Minibinder designs against a bacterial 2-iminobutanoate/2-iminopropanoate deaminase

Target sequence: MTRVVEPTVAEPPRRDMFSNARIVGGQFFLSGMHAGGPSGPGAAADTHAQAVEAFRRMRALTEACGATVDDIVVLRIYLTDIDDRSAVGRARSAVFSGDFPCSTLVEVSALVEPGLTVEVEAQGFLPTADHPGRPFTAQ

Starting binder: EYYEYEVNIFAFDEDGNQLPFAYLPDDAVLIKTYTKGNSTYRVYEAKDKDGDIVYEVIEYRRIR

Predicted starting complex, target first:
């Protein structure tokens, strides 16, 4: 017996204004990830907790593109308070265990939702060996 | 030569209501793949923190 979910899931709504990721010429480009939205830790969470969720979302999207965090080449981190950089660093260290990407970390005046304190943006290259340019061949 | 793709992740509860955010937990299980138009969809079944079933759908839309 098939649940009704499949027809609804088969036609997801079109995203407006941006993609979660783009794959172009063997490269992947991720939209910035943060801890916002109704189900995220948002304004109630400290910066470390927000960074943990932001990096989790970044990793999930990287894997959806057919890559791993080890394939990330450039990482850009935007903070609303530069004194939070060590809290973000702890979250970053839990995600990256090999060669770390190039990194820029800067203070900005605000992020998209009130109470957000950190956003992370990543880009890199898909594995070249045996990758046909079609993301769904990954496990 | 490489194709260009837009990649998006969506999430749904077991009743088919779209959830505000997509999550792809490490234990998600691929249950279906299909193509419609210029998009390929991979449908994963996972559980949320309360043990309820969620479906996460990755759309791969070929652009060029």
């Amino acid at each position: 017996m098939t649940r009704v979910v499949e027809p609804t899931v088969a036609e997801p709504p079109r995203r407006d204004m941006f993609s979660n990721a783009r794959i172009v010429g063997g490269q992947f480009f991720l939209s910035g990830m943060h801890a916002g939205g109704p189900s995220g830790p948002g304004a109630a969470a400290d910066t470390h907790a927000q960074a943990v969720e932001a990096f989790r979302r970044m990793r999930a999207l990287t894997e959806a593109c057919g890559a791993t965090v080890d394939d990330i080449v450039v990482l850009r981190i935007y903070l609303t308070d530069i004194d939070d950089r060590s809290a973000v660093g702890r979250a970053r260290s839990a995600v990256f265990s090999g060669d770390f990407p190039c990194s820029t970390l800067v203070e900005v005046s605000a992020l998209v939702e009130p109470g957000l304190t950190v956003e992370v943006e990543a880009q890199g290259f898909l594995p070249t060996a045996d990758h046909p340019g079609r993301p769904f061949t990954a496990q | 030569e490489y194709y260009e793709y837009e990649v998006n992740i969506f999430a749904f509860d077991e009743d088919g209501n779209q959830l505000p955010f997509a999550y792809l937990p490490d234990d998600a299980v691929l249950i279906k793949t299909y193509t419609k138009g210029n998009s390929t969809y991979r449908v994963y079944e996972a559980k949320d923190k309360d043990g309820d079933i969620v479906y996460e759908v990755i759309e791969y839309r070929r652009i060029r």

All structures and binding effects here are model predictions, and experiments might show otherwise.

The first design carries Y2T and F10Y and is predicted to bind more strongly than the starting binder. Binder Tyr2 lay against target Gly25 and Gly26, whereas threonine only grazes Val24 and Gly25. On the binder's first strand, Tyr10 keeps the old ring's contacts with target Pro13 and Arg15, and binder Gln18 gains a hydrogen bond to the backbone of target Arg14. Neither mutation can be credited alone. This design becomes the incumbent.

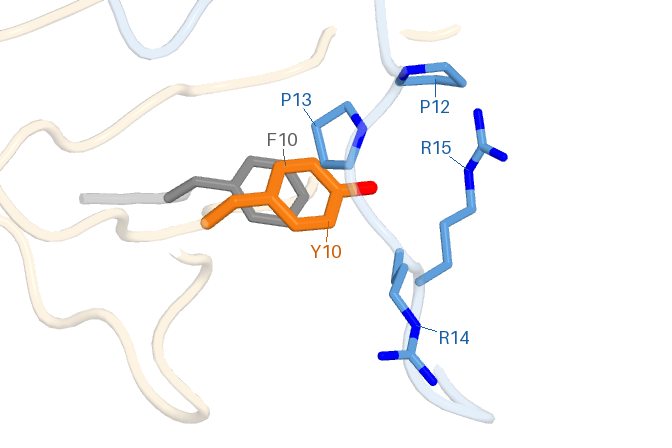
F10Y, with the old side chain in gray, the new one in orange, and target Pro12, Pro13, Arg14 and Arg15 in blue. Dashes in these pictures mark polar contacts in a single prediction; the text follows the consensus of the predictions, so the two can differ.

Next to the incumbent, the design with I9L, Q18F and Y23F is predicted to bind worse. Leu9 meets target Asn20 and Leu61 just as isoleucine did. Phe18 cannot make glutamine's hydrogen bond to target Arg14, and loop residue Phe23 leaves target Ser39, Arg56 and Arg57 for Ala60 as the binder repositions. Losing polar groups at these two positions may be the cost.

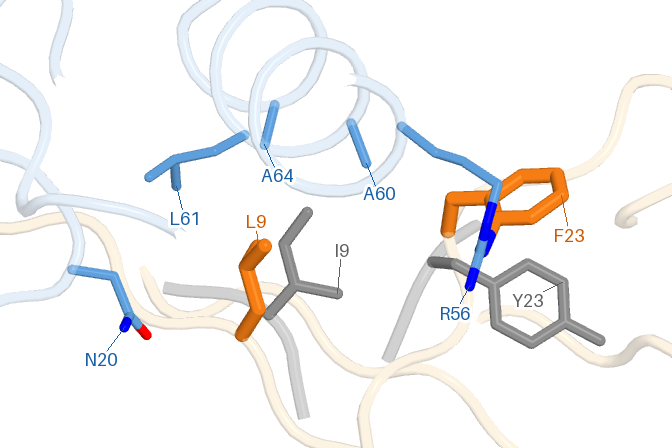
Y23F and I9L near target Asn20, Arg56, Ala60, Leu61 and Ala64, with the old binder laid onto the new pose.

T2Y with I58V is binding-neutral in the model. The restored Tyr2 rests on target Gly25, while the shorter Val58, on the fourth strand, loosens the contact with target Ala64. Unless the effects cancel, neither position is very sensitive to these swaps. The incumbent stays.

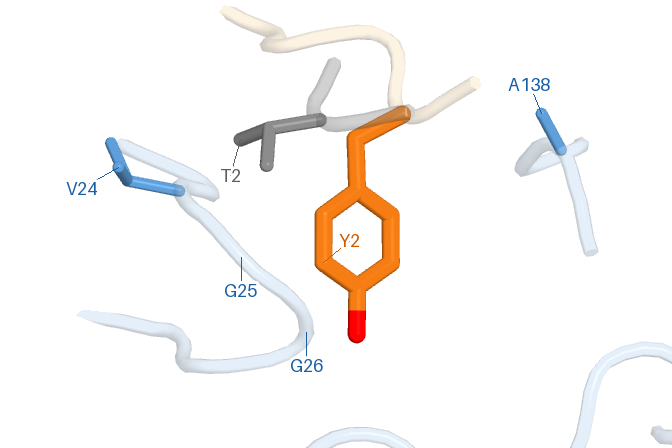
T2Y beside target Val24, Gly25, Gly26 and Ala138.

The design with E4S, N8D and Y23D is predicted to be a far weaker binder than the incumbent. Ser4 gives up glutamate's salt bridge to target Arg22. Asp8 still hydrogen-bonds to target Asn20, and Asp23 forms a salt bridge with target Arg56, but the binder moves and its Val7 and Ile9 lose their backbone hydrogen bonds to Asn20. The new charge pair apparently cannot make up for a disturbed first strand.

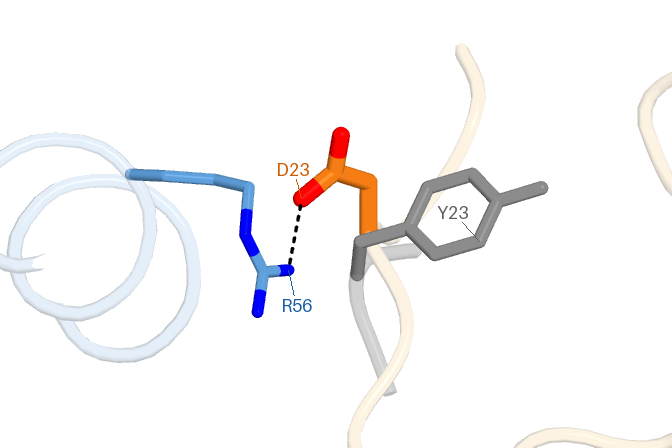
Y23D and target Arg56, with the old binder laid onto the new pose.

Compared with the incumbent, the F21M design is expected to bind equally well. The binder's loop phenylalanine lay on target Gly37 and Pro38, and methionine only brushes that region. The ring seems to contribute little there, and the mutation is not kept.

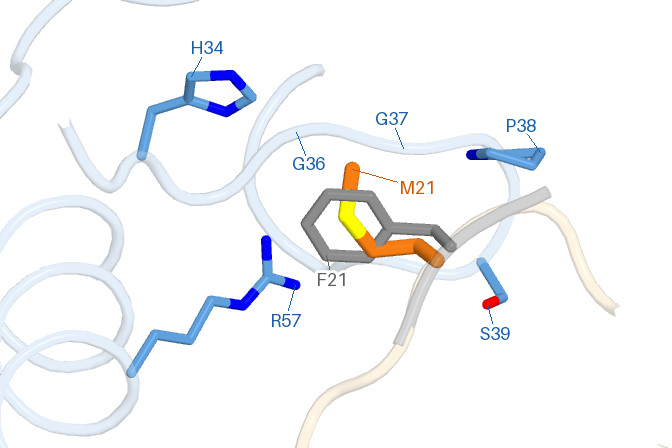
F21M near target His34, Gly36, Gly37, Pro38, Ser39 and Arg57.

D15S is neutral for predicted binding. Binder Asp15, in a loop, only just reached target Arg3, and serine makes no lasting contact. A charge so loosely engaged probably adds little, so the incumbent stands.

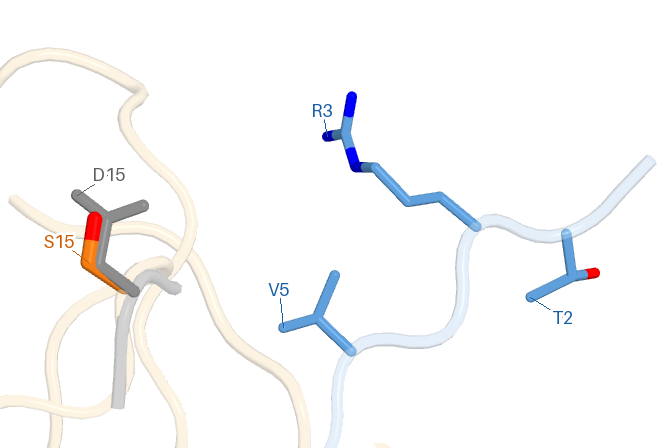
D15S near target Thr2, Arg3 and Val5.

The design with E1R, I58V and Y60D is a stronger binder than the incumbent in the model. Position 1 stays clear of the target with either residue, and Val58 keeps the contact with target Ala64. Binder Tyr60 lay against target Ala64 and Pro135, while the smaller, charged Asp60 hydrogen-bonds to target His131. The binder resettles, bringing its Tyr5 against target Ile23 and its Val7 against Ala64. The new hydrogen bond may help, though no design isolates it. All three mutations carry forward.

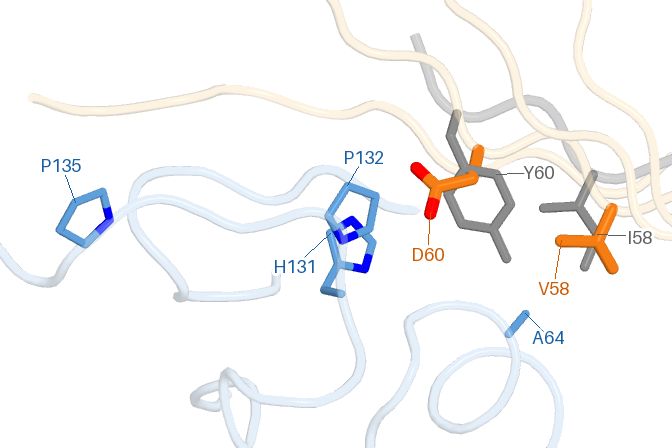
Y60D and I58V with target Ala64, His131, Pro132 and Pro135.

Next to the incumbent, the E59K design is predicted to bind better. This charge reversal on the fourth strand trades a salt bridge with target Arg15 for one with target Glu11. The binder also shifts, so that its Tyr3 and Tyr5 engage Phe136 and Pro135 in the target's tail, while its Gln18 lets go of target Arg14. The gain belongs to this mutation, although it could arise from either the new partner or the new placement. Lys59 joins the incumbent.

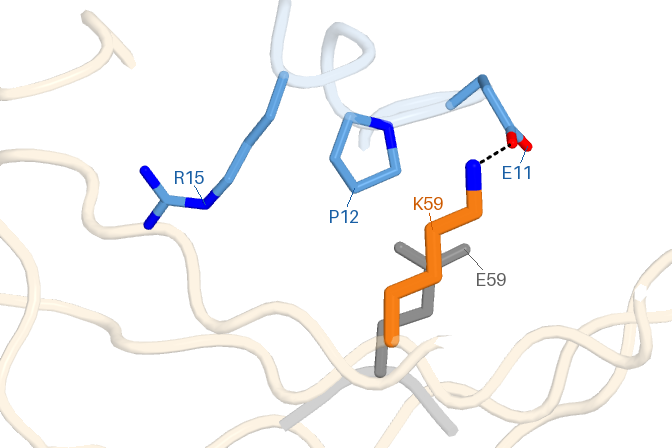
E59K with target Glu11, Pro12 and Arg15.

E6F is a large loss for predicted binding. Glu6, on the binder's first strand, hydrogen-bonded to target Ser19 and lay along target Arg22. Phenylalanine still touches the arginine but cannot make that bond, and binder Tyr3 and Tyr5 lose contacts with the target's tail. This spot, between a hydroxyl and a positive charge, appears to suit an acidic side chain much better than a nonpolar ring.

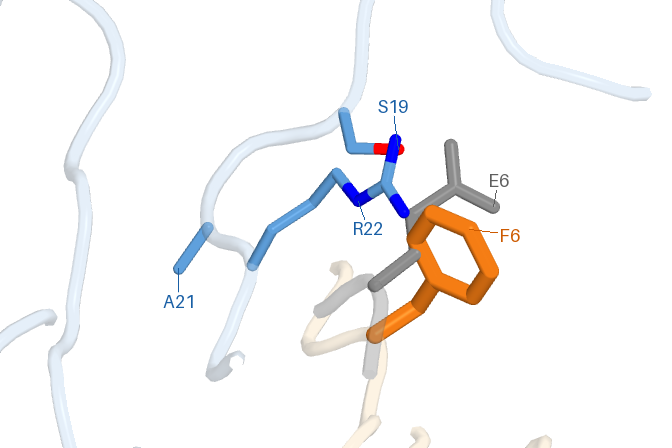
E6F with target Ser19, Ala21 and Arg22.

The design with F12L, Y23A and I63R is predicted to bind far more weakly than the incumbent. Binder Phe12 covered target Val9 and Pro12, and leucine reaches neither. Ala23 keeps the backbone hydrogen bond to target Arg56 but loses Ser39. Arg63 puts a positive charge next to target Arg22, where isoleucine offered an uncharged surface, and the binder is displaced. Lost ring contacts and charge repulsion are both plausible causes.

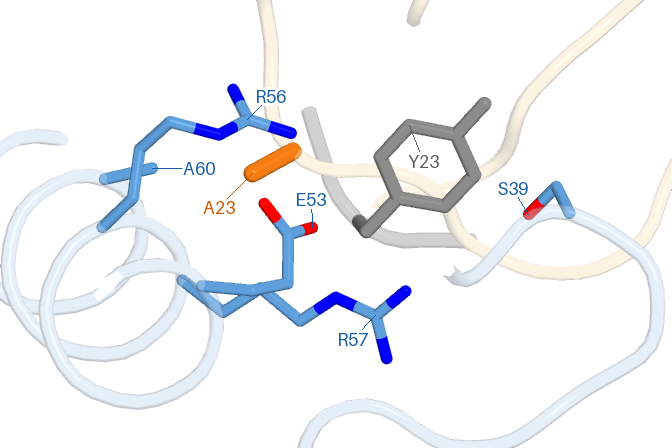
Y23A with target Ser39, Glu53, Arg56, Arg57 and Ala60.

Set against the incumbent, the Y5Q design binds worse in the model. Gln5 preserves the backbone pairing and the contact with target Ile23, but loses tyrosine's contacts with target Arg134 and Pro135, including a hydrogen bond to the proline's backbone. A broad ring probably fills the space beside Ile23 better than a flexible amide does.

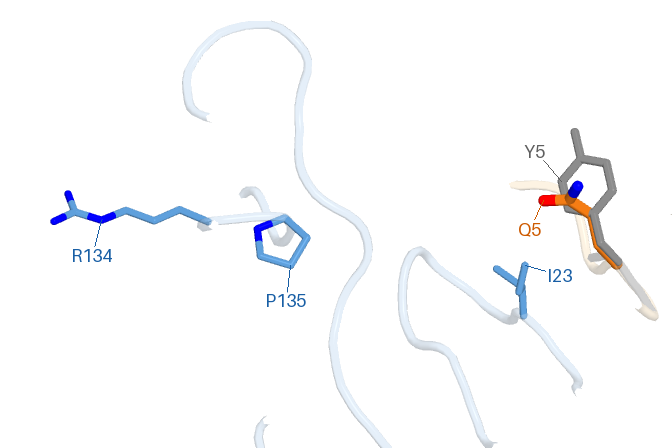
Y5Q with target Ile23, Arg134 and Pro135.

E4N is a predicted loss for binding. Asn4 still touches target Val24 and adds a hydrogen bond to the backbone of target Gly25, but the salt bridge with target Arg22 is gone. Serine lost the same bridge earlier, which suggests that the negative charge matters here. Glu4 stays.

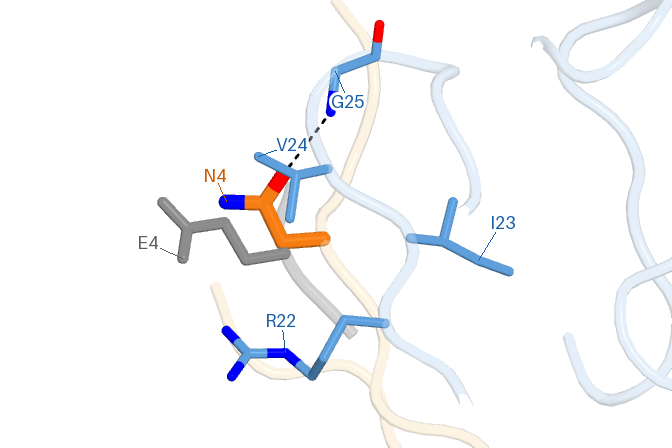
E4N with target Arg22, Ile23, Val24 and Gly25.

The design with R1A and V7Y is expected to be a far weaker binder than the incumbent. Binder Arg1 had come to form a backbone hydrogen bond with target Ala138, which Ala1 lacks. Binder Val7 sat against target Ala64 and Cys65. Tyrosine keeps these, reaches target Ala21 and Ile23, and hydrogen-bonds to target His131, yet the binder moves and loses contacts with the tail. The ring may be too bulky for this site, although R1A could share the cost.

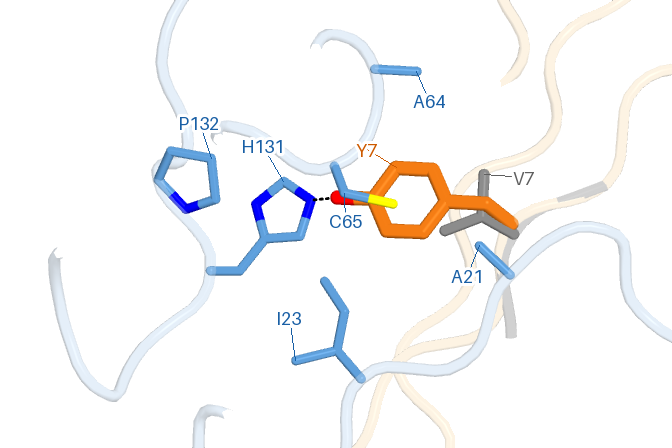
V7Y with target Ala21, Ile23, Ala64, Cys65, His131 and Pro132.

Next to the incumbent, the design with L24Q, Y34F and Y55V is predicted to bind worse. Gln24 keeps the backbone hydrogen bond to target Arg56 and touches Ala60, though neighbouring binder Tyr23 loses its own bond to Arg56. Phe34 skims target Val9, where tyrosine had no stable partner. On the fourth strand, Tyr55 spanned target Val5 and Pro7, while valine reaches only the proline. The reduced nonpolar coverage and the disturbed loop could each contribute.

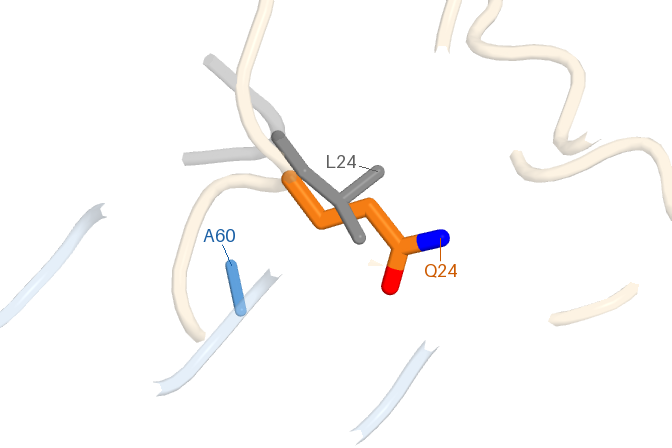
L24Q beside target Ala60.

F21D with D48Q and D60E is computed to be binding-neutral. Asp21 stays on target Gly37 and Pro38 and adds hydrogen bonds to Ser39. Gln48 loses a faint contact with that serine, and Glu60 loses the salt bridge that binder Asp60 had by now formed with target Arg134. Gains and losses may offset each other, and none of these mutations is kept.

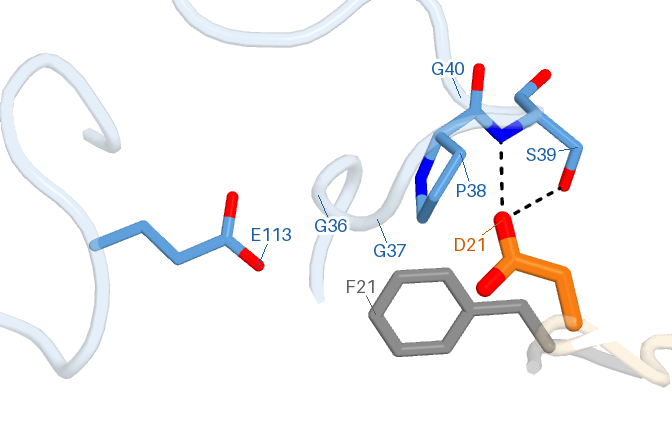
F21D with target Gly36, Gly37, Pro38, Ser39, Gly40 and Glu113.

The design with Y3E, F21V and Y34F is predicted to be a stronger binder than the incumbent. Glu3 keeps the backbone bond to target Gly25, but abandons tyrosine's contacts with target Pro135 through Ala138 and sits near the similarly charged Asp130, which does not explain a gain. As the binder shifts, Val21 and binder Pro20 form backbone hydrogen bonds to target Ser39, binder Ala22 forms one to target Arg56, and Phe34 settles onto target Val9. Closer seating of the loop may outweigh the lost tail contacts, but the mutations are not separated. All three are kept.

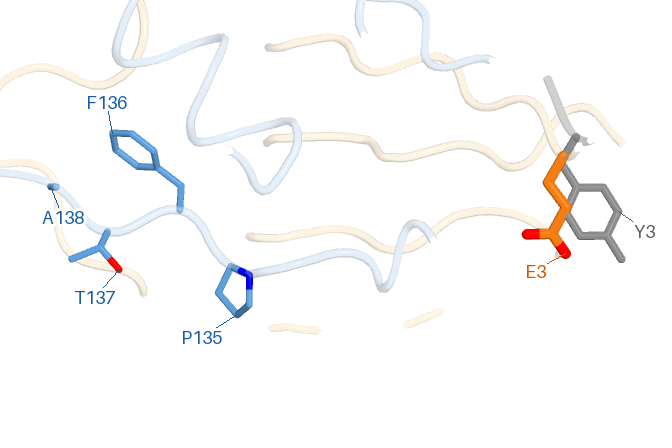
Y3E with target Pro135, Phe136, Thr137 and Ala138.

This design is the best overall and is predicted to bind far better than the starting binder. It carries E1R, Y2T, Y3E, F10Y, F21V, Y34F, I58V, E59K and Y60D.

Final binder: RTEEYEVNIYAFDEDGNQLPVAYLPDDAVLIKTFTKGNSTYRVYEAKDKDGDIVYEVVKDRRIR

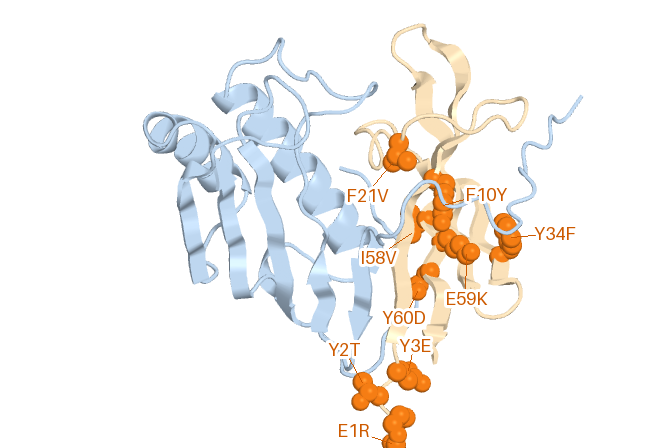
The final complex, with the target in pale blue, the binder in pale orange, and side chains that differ from the start as orange spheres.

The predictions favor a binder whose first strand pairs, backbone to backbone, with the target strand at Ala21 to Ile23. Single mutations support glutamate at binder position 4 for target Arg22, tyrosine at 5 beside target Ile23, and glutamate at 6 for target Ser19. They also favor lysine at 59, facing target Glu11.

Evidence from combined mutations is less certain. It favors a compact valine at binder position 7 against target Ala64 and Cys65, and rings at 12 and 55 over target Pro12, Val5 and Pro7. The best design also places Ile9 on target Leu61 and Asp60 by target His131. Binder loop 20 to 24 holds target Ser39 and Arg56 through its backbone. Position 21 accepts varied side chains, whereas every design replacing Tyr23 is predicted to be weaker.

The predictions argue against removing the acids at binder positions 4 and 6 or the ring at 5 and, more tentatively, against bulk at 7 or a positive charge at 63 beside target Arg22. Contacts with the far end of the target's tail appear dispensable, since the best design gives them up.